# Side-chain changes in a minibinder against a Listeria DUF2577 protein

This site on a DUF2577 domain-containing protein from Listeria posed a mixed chemical problem. Its loops and strands placed aromatic and aliphatic side chains beside acidic groups and exposed backbone, so a binder had to cover nonpolar surface without leaving polar groups stranded.

Target sequence: MRYEDINPAFDPLFENITTEQLHVIGVYAPETKVYISLNDGRRSSVTTDIGGLFEYDFETLNVGDVIKFSVKNGTTYDVFLEEKIRE

Starting minibinder, 82 residues: DSIISTKKYPYREVETKKGIKRAGGNLNKYKSGRYKLYLYIEDGNNVRVAAINGMSKNKKEAEKIAEIILKHLDKIVKKRYQ

In silico complex, binder last:
Amino acid sequence: MRYEDINPAFDPLFENITTEQLHVIGVYAPETKVYISLNDGRRSSVTTDIGGLFEYDFETLNVGDVIKFSVKNGTTYDVFLEEKIRE
Amino acid sequence: DSIISTKKYPYREVETKKGIKRAGGNLNKYKSGRYKLYLYIEDGNNVRVAAINGMSKNKKEAEKIAEIILKHLDKIVKKRYQ
Repeated sequence: MRYEDINPAFDPLFENITTEQLHVIGVYAPETKVYISLNDGRRSSVTTDIGGLFEYDFETLNVGDVIKFSVKNGTTYDVFLEEKIRE
Repeated sequence: DSIISTKKYPYREVETKKGIKRAGGNLNKYKSGRYKLYLYIEDGNNVRVAAINGMSKNKKEAEKIAEIILKHLDKIVKKRYQ
């Protein structure tokens, strides 16, 4: 169950990301490079498969960390999800 | 931005290591002309929901992409419940 204040209309994740749930499973349009940053640090990237699935593993997360998922739009990055670690 | 129409796709059962899950999807058109595909995974009394962004604004293309994603829905469900 996602947190109650997260609008499902904009939520590409199946599960909350927590200090104990470091494996991300998410969706976007197929074959799209998704950029992932922790606390506005350097972006890692993964690419969605033919079915729109992407996965990513964090090494360590702390309460208060901010994770942003984005796609590249020309020279900018359009964030489609911001996840703050609450637990 | 509000949903103005929905195309519902049939649910099916997906065998996972954590039991059989039912999953399906709805393709929603918004007033802005954007499409989003919602994936639903039933897990006991809970429903997991995920919204797929990056869909085409063209109806035929959005439906084609939705069908491709839903063809691979079993993999998504199996990954979630591995």

All structures and effects on binding were computed predictions rather than measurements. The binder met the target mainly through strand 4, strand 5 and helix 1. Each variant was built on, and compared with, the best design up to that point, called the parent sequence.

## Ile68→Phe

Ile68, in the binder's helix 1, rested against target Ile50. Due to Ile68→Phe, the predicted interaction was severely undermined, and the change was dropped. No reliable bound arrangement emerged, so the cause was uncertain, although a rigid ring may have been too large for this aliphatic contact.

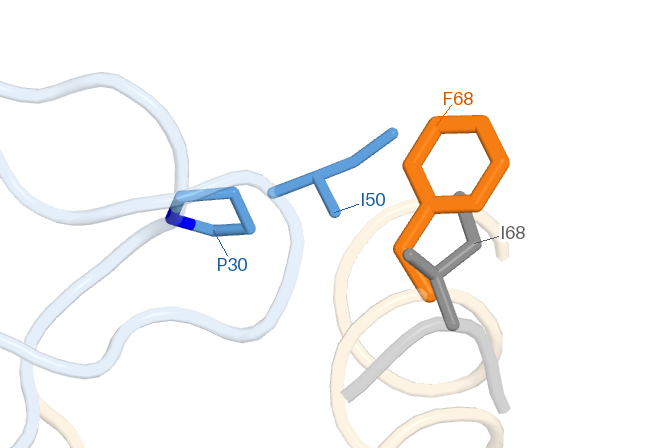
Ile68→Phe, with the old side chain in gray, the new one in orange, and target Pro30 and Ile50 in blue. Only one of the repeated predictions is pictured each time, with dashes for its possible hydrogen bonds; a bond that most other predictions lack is treated as absent in the text.

## Lys79→Asn

Farther along the helix, binder Lys79 lay against target Leu53 and Glu55, forming a salt bridge with the latter. Lys79→Asn, when placed in the parent sequence, shifted predicted binding sharply for the worse and was not kept. The variant could not be placed with confidence. Short, neutral asparagine probably replaced neither the reach nor the charge of lysine.

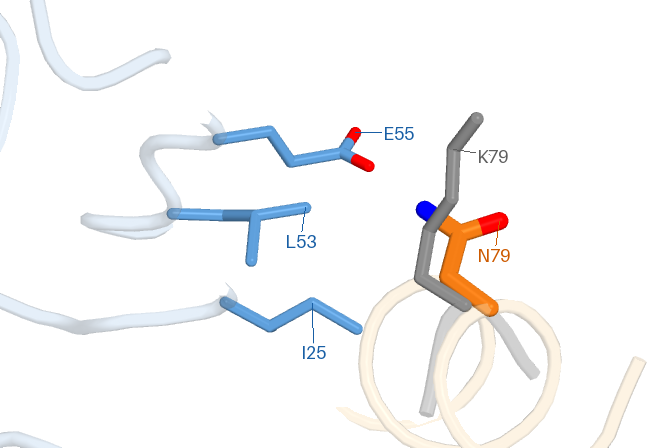
Lys79→Asn laid onto the parent's pose, with target Ile25, Leu53 and Glu55.

## Lys75→Tyr

Lys75, also in helix 1, formed a salt bridge with target Asp49 and touched target Leu53. Adding Lys75→Tyr to the binder was predicted to make binding far weaker, so lysine stayed. The new contacts could not be established, but tyrosine could offer the aspartate no positive charge, which was a plausible cause.

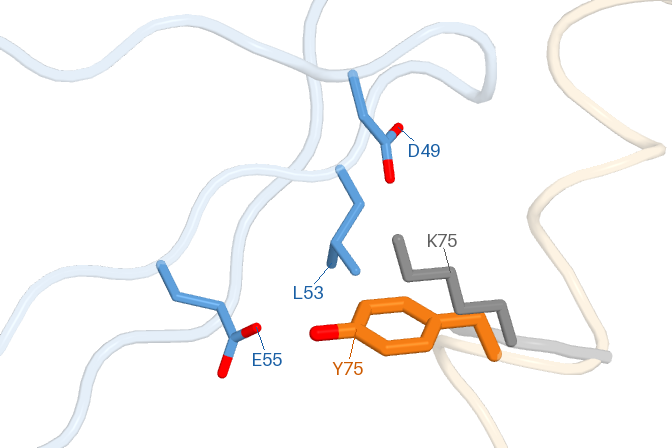
Lys75→Tyr laid onto the parent's pose, with target Asp49, Leu53 and Glu55.

## Ile69→Lys

The binder's helix also met target Pro30 and Gly51 through Ile69. Ile69→Lys greatly weakened modelled binding and was discarded. The model settled on no dependable complex. Proline and glycine offer no countercharge, so a lysine pressed against them might have shed its surrounding water without compensation.

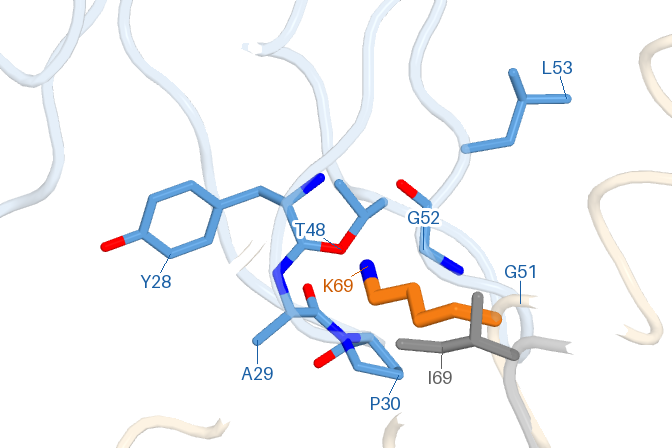
Ile69→Lys laid onto the parent's pose, with target residues including Pro30 and Gly51.

## Ala50→Phe and His72→Lys

Binder Ala50, on strand 5, touched target Phe14, while binder His72, in the helix, covered target Ile50 and Gly51. Computationally, the binder carrying Ala50→Phe and His72→Lys bound very unfavorably compared with the parent sequence, and neither change was kept. Its position on the target was uncertain. Added bulk on the strand, added charge on the helix, or both could have been responsible.

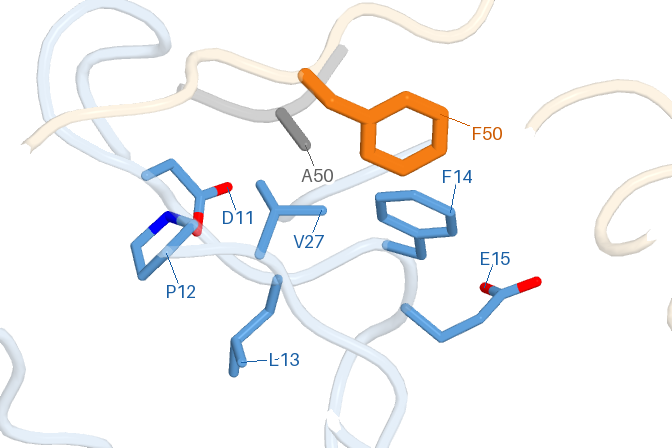
Ala50→Phe, with target residues including Pro12, Phe14 and Val27.

## Ala51→Gly and Ile69→Phe

Ala51, on strand 5, touched target Phe10 and shared a backbone hydrogen bond with target Asp11, and binder Ile69 sat against target Pro30 and Gly51. Against the target, Ala51→Gly with Ile69→Phe made for a much worse predicted binder, and the pair was dropped. No trustworthy structure resulted. Glycine may have loosened the strand and phenylalanine may have crowded the helix contact, but their effects were not separated.

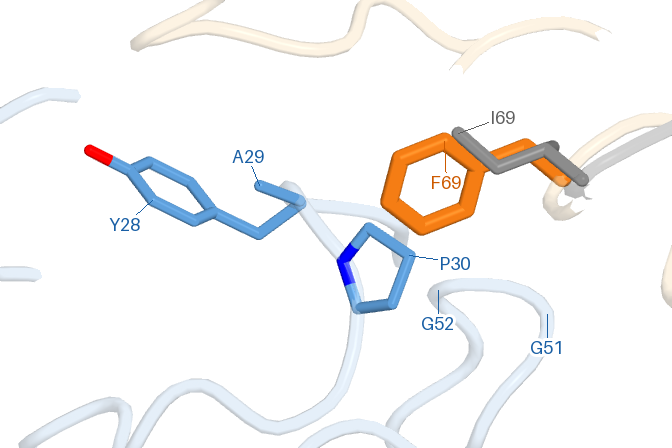
Ile69→Phe laid onto the parent's pose, with target residues including Tyr28, Pro30 and Gly51.

## Ile41→Leu

Ile41, on the binder's strand 4, leaned on target Phe14. With Ile41→Leu, the predicted interaction was essentially undisturbed, and the parent sequence stayed as it was. Leucine made no consistent contact with the target, which suggested that this particular contact with Phe14 contributed little.

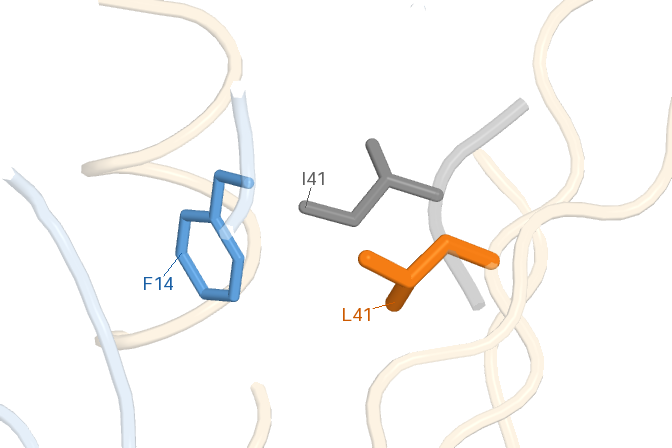
Ile41→Leu, with target Phe14.

## Ile76→Lys

From helix 1, Ile76 reached both Phe14 and Leu53 of the target. Ile76→Lys, when placed in the parent sequence, shifted computed binding unfavorably and was set aside. The bound geometry was unclear, but placing a charge between these hydrophobic side chains was probably costly.

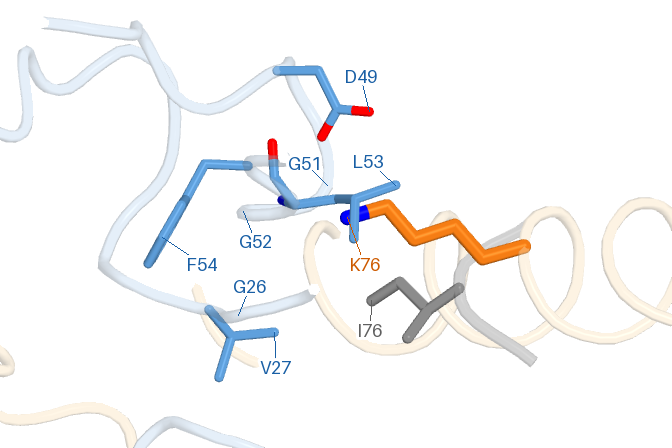
Ile76→Lys laid onto the parent's pose, with target residues including Val27, Asp49 and Leu53.

## Tyr38→Ile

Tyr38, on strand 4, lay against target Ala9 and hydrogen-bonded to its backbone. Adding Tyr38→Ile to the binder was predicted to make binding far tighter, and this variant became the parent sequence.

Isoleucine still touched target Ala9, without the hydrogen bond. Elsewhere, binder Ala51 gained a contact with the same alanine, and binder Lys79 reached target Ile25. A smaller, β-branched side chain suits a strand and may have let the surfaces settle together, outweighing the lost bond.

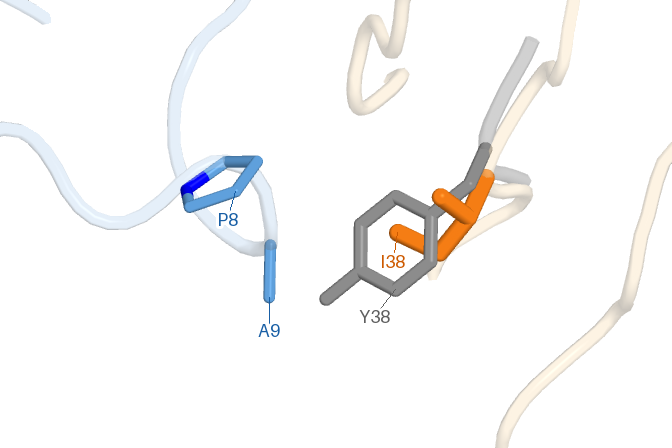
Tyr38→Ile, with target Pro8 and Ala9.

## Lys36→Arg

In the new parent sequence, Lys36 on strand 4 only grazed target Ala9 and Phe10. Lys36→Arg improved predicted binding and was carried forward alongside Ile38. Arginine lay against target Phe10, while binder Ala51 lost its contact with target Ala9. The flat guanidinium group interacts well with aromatic rings, which could explain the gain.

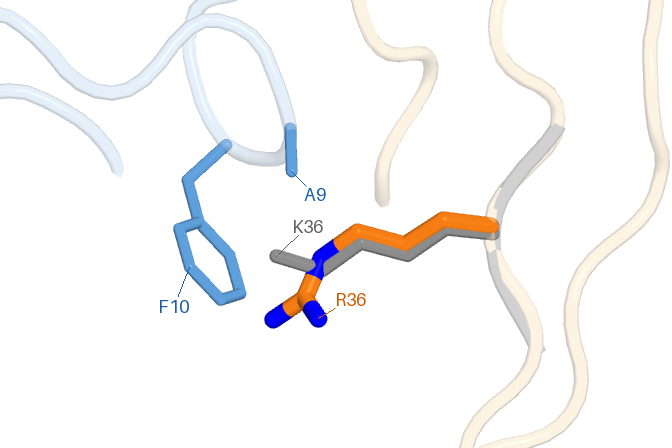
Lys36→Arg, with target Ala9 and Phe10.

## Ile52→Trp

Ile52, on strand 5, fitted against target Val27 and Tyr28. Computationally, the binder carrying Ile52→Trp bound much less favorably than the parent sequence, which was retained.

Tryptophan touched target Tyr28 and Ala29 but no longer Val27. Other contacts moved too: binder Arg48 switched from target Met1 to Pro8, and binder Val49 from target Pro8 to Phe14. Binder Ile41 left target Phe14, and binder Ile68 gained target Pro30. The large ring seemed to have pushed the strand out of its former position.

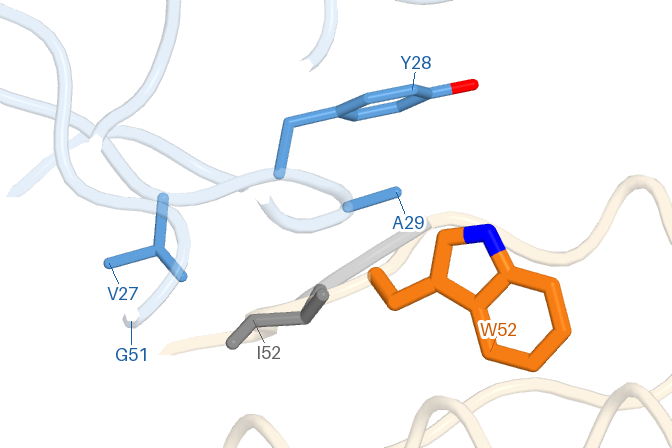
Ile52→Trp, with target Val27, Tyr28, Ala29 and Gly51.

## Leu39→Tyr and Ile52→Ala

Binder Leu39, on strand 4, scarcely reached target Val27, whereas binder Ile52 contacted both that valine and target Tyr28. Against the target, Leu39→Tyr with Ile52→Ala made for a far worse binder in the predictions, and both were discarded.

The tyrosine met target Phe14, and the alanine kept only target Val27. Binder Tyr30 gained target Phe10, but binder Ile41, Arg48 and Ile69 lost target Phe14, Met1 and Gly51, respectively. A gap left by alanine or crowding by tyrosine could each have contributed.

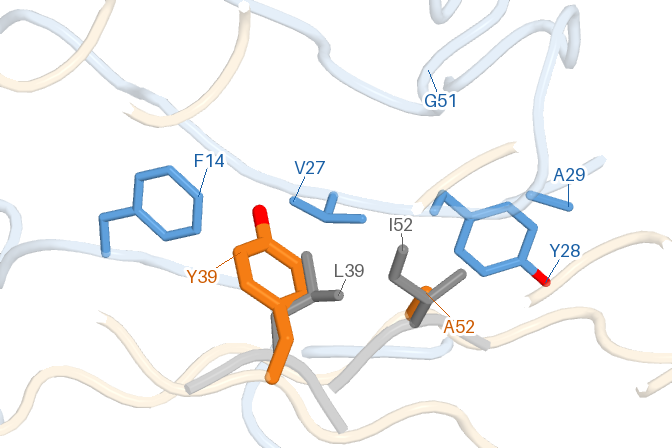
Leu39→Tyr and Ile52→Ala, with target residues including Phe14, Val27 and Tyr28.

## Lys75→Trp

Binder Lys75 still paired with target Asp49 and lay against target Leu53. Due to Lys75→Trp, the modelled interaction was badly undermined, and lysine again stayed. Tryptophan found no stable partner, and binder Arg48 and Lys79 lost target Met1 and Ile25, respectively. Both aromatic replacements at this helix position removed the salt bridge, making its loss the likely common cause.

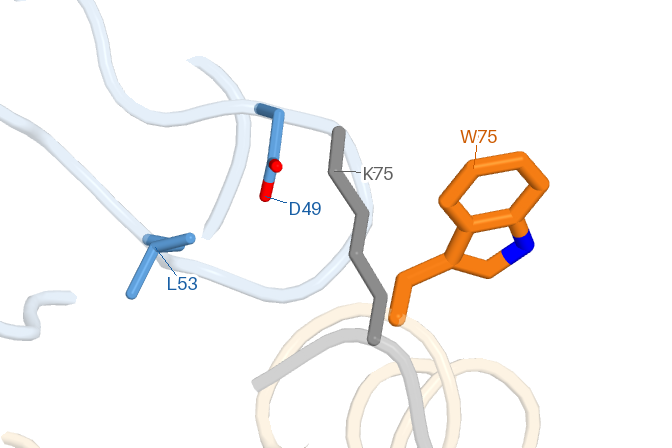
Lys75→Trp, with target Asp49 and Leu53.

## Ile41→Val and Ala51→Trp

On the binder's strands, Ile41 touched target Phe14, and Ala51 met target Phe10 and the backbone of target Asp11. Ile41→Val and Ala51→Trp, when placed in the parent sequence, shifted predicted binding very unfavorably and were not kept.

Valine had no persistent contact, while tryptophan covered target Ala9 and Phe10 but lost the backbone hydrogen bond. Binder Ala50 moved from target Phe14 to Val27, and binder Ile38 and Arg48 lost target Ala9 and Met1, respectively. Tryptophan may have pried the backbones apart, although a contribution from valine could not be excluded.

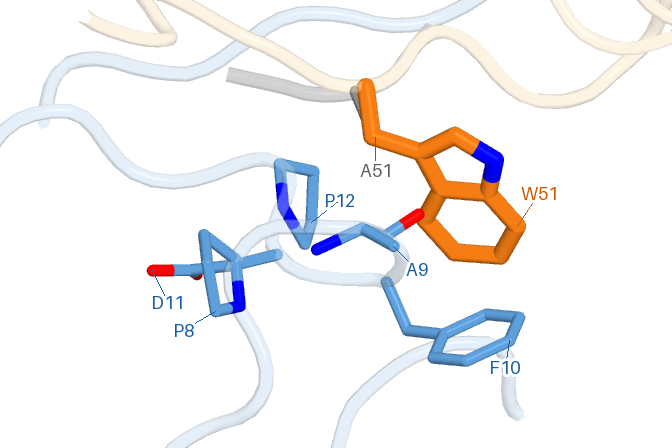
Ala51→Trp, with target residues Pro8 through Pro12.

## Tyr30→Ala

Tyr30, on the binder's strand 3, only brushed target Ala9. Adding Tyr30→Ala to the binder was expected to make binding weaker, so tyrosine remained. Alanine made marginal contact with target Phe10, and binder Arg48 lost target Met1. These small differences did not explain the result; the ring may instead have supported the binder's own fold.

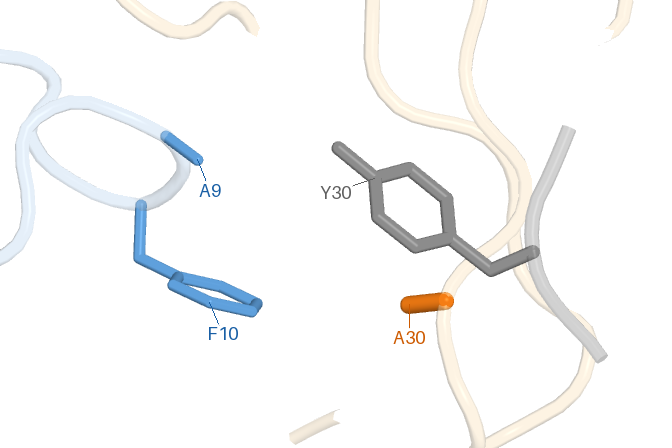
Tyr30→Ala, with target Ala9 and Phe10.

## Val49→Arg and Ile52→Val

On strand 5, binder Val49 touched target Pro8, and binder Ile52 touched target Val27 and Tyr28. Together, Val49→Arg and Ile52→Val improved predicted binding, and both entered the parent sequence.

Each new side chain kept its predecessor's partners, and binder Asn53 gained a hydrogen bond to the backbone of target Phe10. Binder Ile38, Arg48 and Lys79 lost target Ala9, Met1 and Ile25, respectively, so those contacts appeared dispensable. A small adjustment of the strand may have allowed the new bond, but neither change could be credited alone.

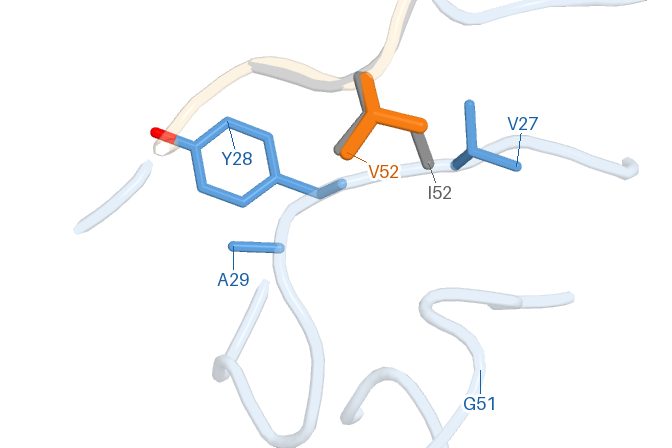
Ile52→Val, with target Val27, Tyr28, Ala29 and Gly51.

## Lys36→Arg, Tyr38→Ile, Val49→Arg and Ile52→Val together

The best design of the series carried these four changes. It was predicted to bind far better than the starting design, and its interface was modelled with confidence.

Final sequence: DSIISTKKYPYREVETKKGIKRAGGNLNKYKSGRYRLILYIEDGNNVRRAAVNGMSKNKKEAEKIAEIILKHLDKIVKKRYQ

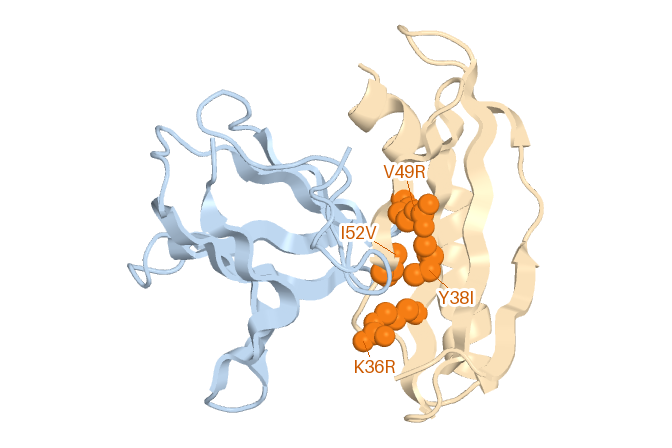
The whole final complex, with the target in pale blue, the binder in pale orange and side chains that differ from the start as orange spheres.

## What the target wanted from a binder

The predictions favored compact side chains at binder positions 50 to 52: alanines against target Pro12, Phe14 and Phe10, then valine or isoleucine against target Val27 and Tyr28. These accompanied hydrogen bonds from binder Ala51 and Asn53 to the target's backbone. On strand 4, isoleucine was favored over tyrosine at position 38, and arginine over lysine at position 36, beside target Phe10. Binder position 41 tolerated leucine, Tyr30 was better retained, and Arg49 was tested only together with Val52.

Along helix 1, the predictions favored keeping isoleucine at positions 68, 69 and 76 over the nonpolar surface formed by target Phe14, Pro30, Ile50, Gly51 and Leu53. Binder Lys75 and Lys79 supplied long, positive side chains for target Asp49 and Glu55, and binder Arg80, never varied, paired with target Glu15. The changes to avoid in the binder were lysine at 69 or 76, loss of positive charge at 75 or 79, and aromatic bulk at 52 or 68. Aromatic residues at 39, 50, 51 and 69 also appeared in poorly ranked variants, though always with a second change.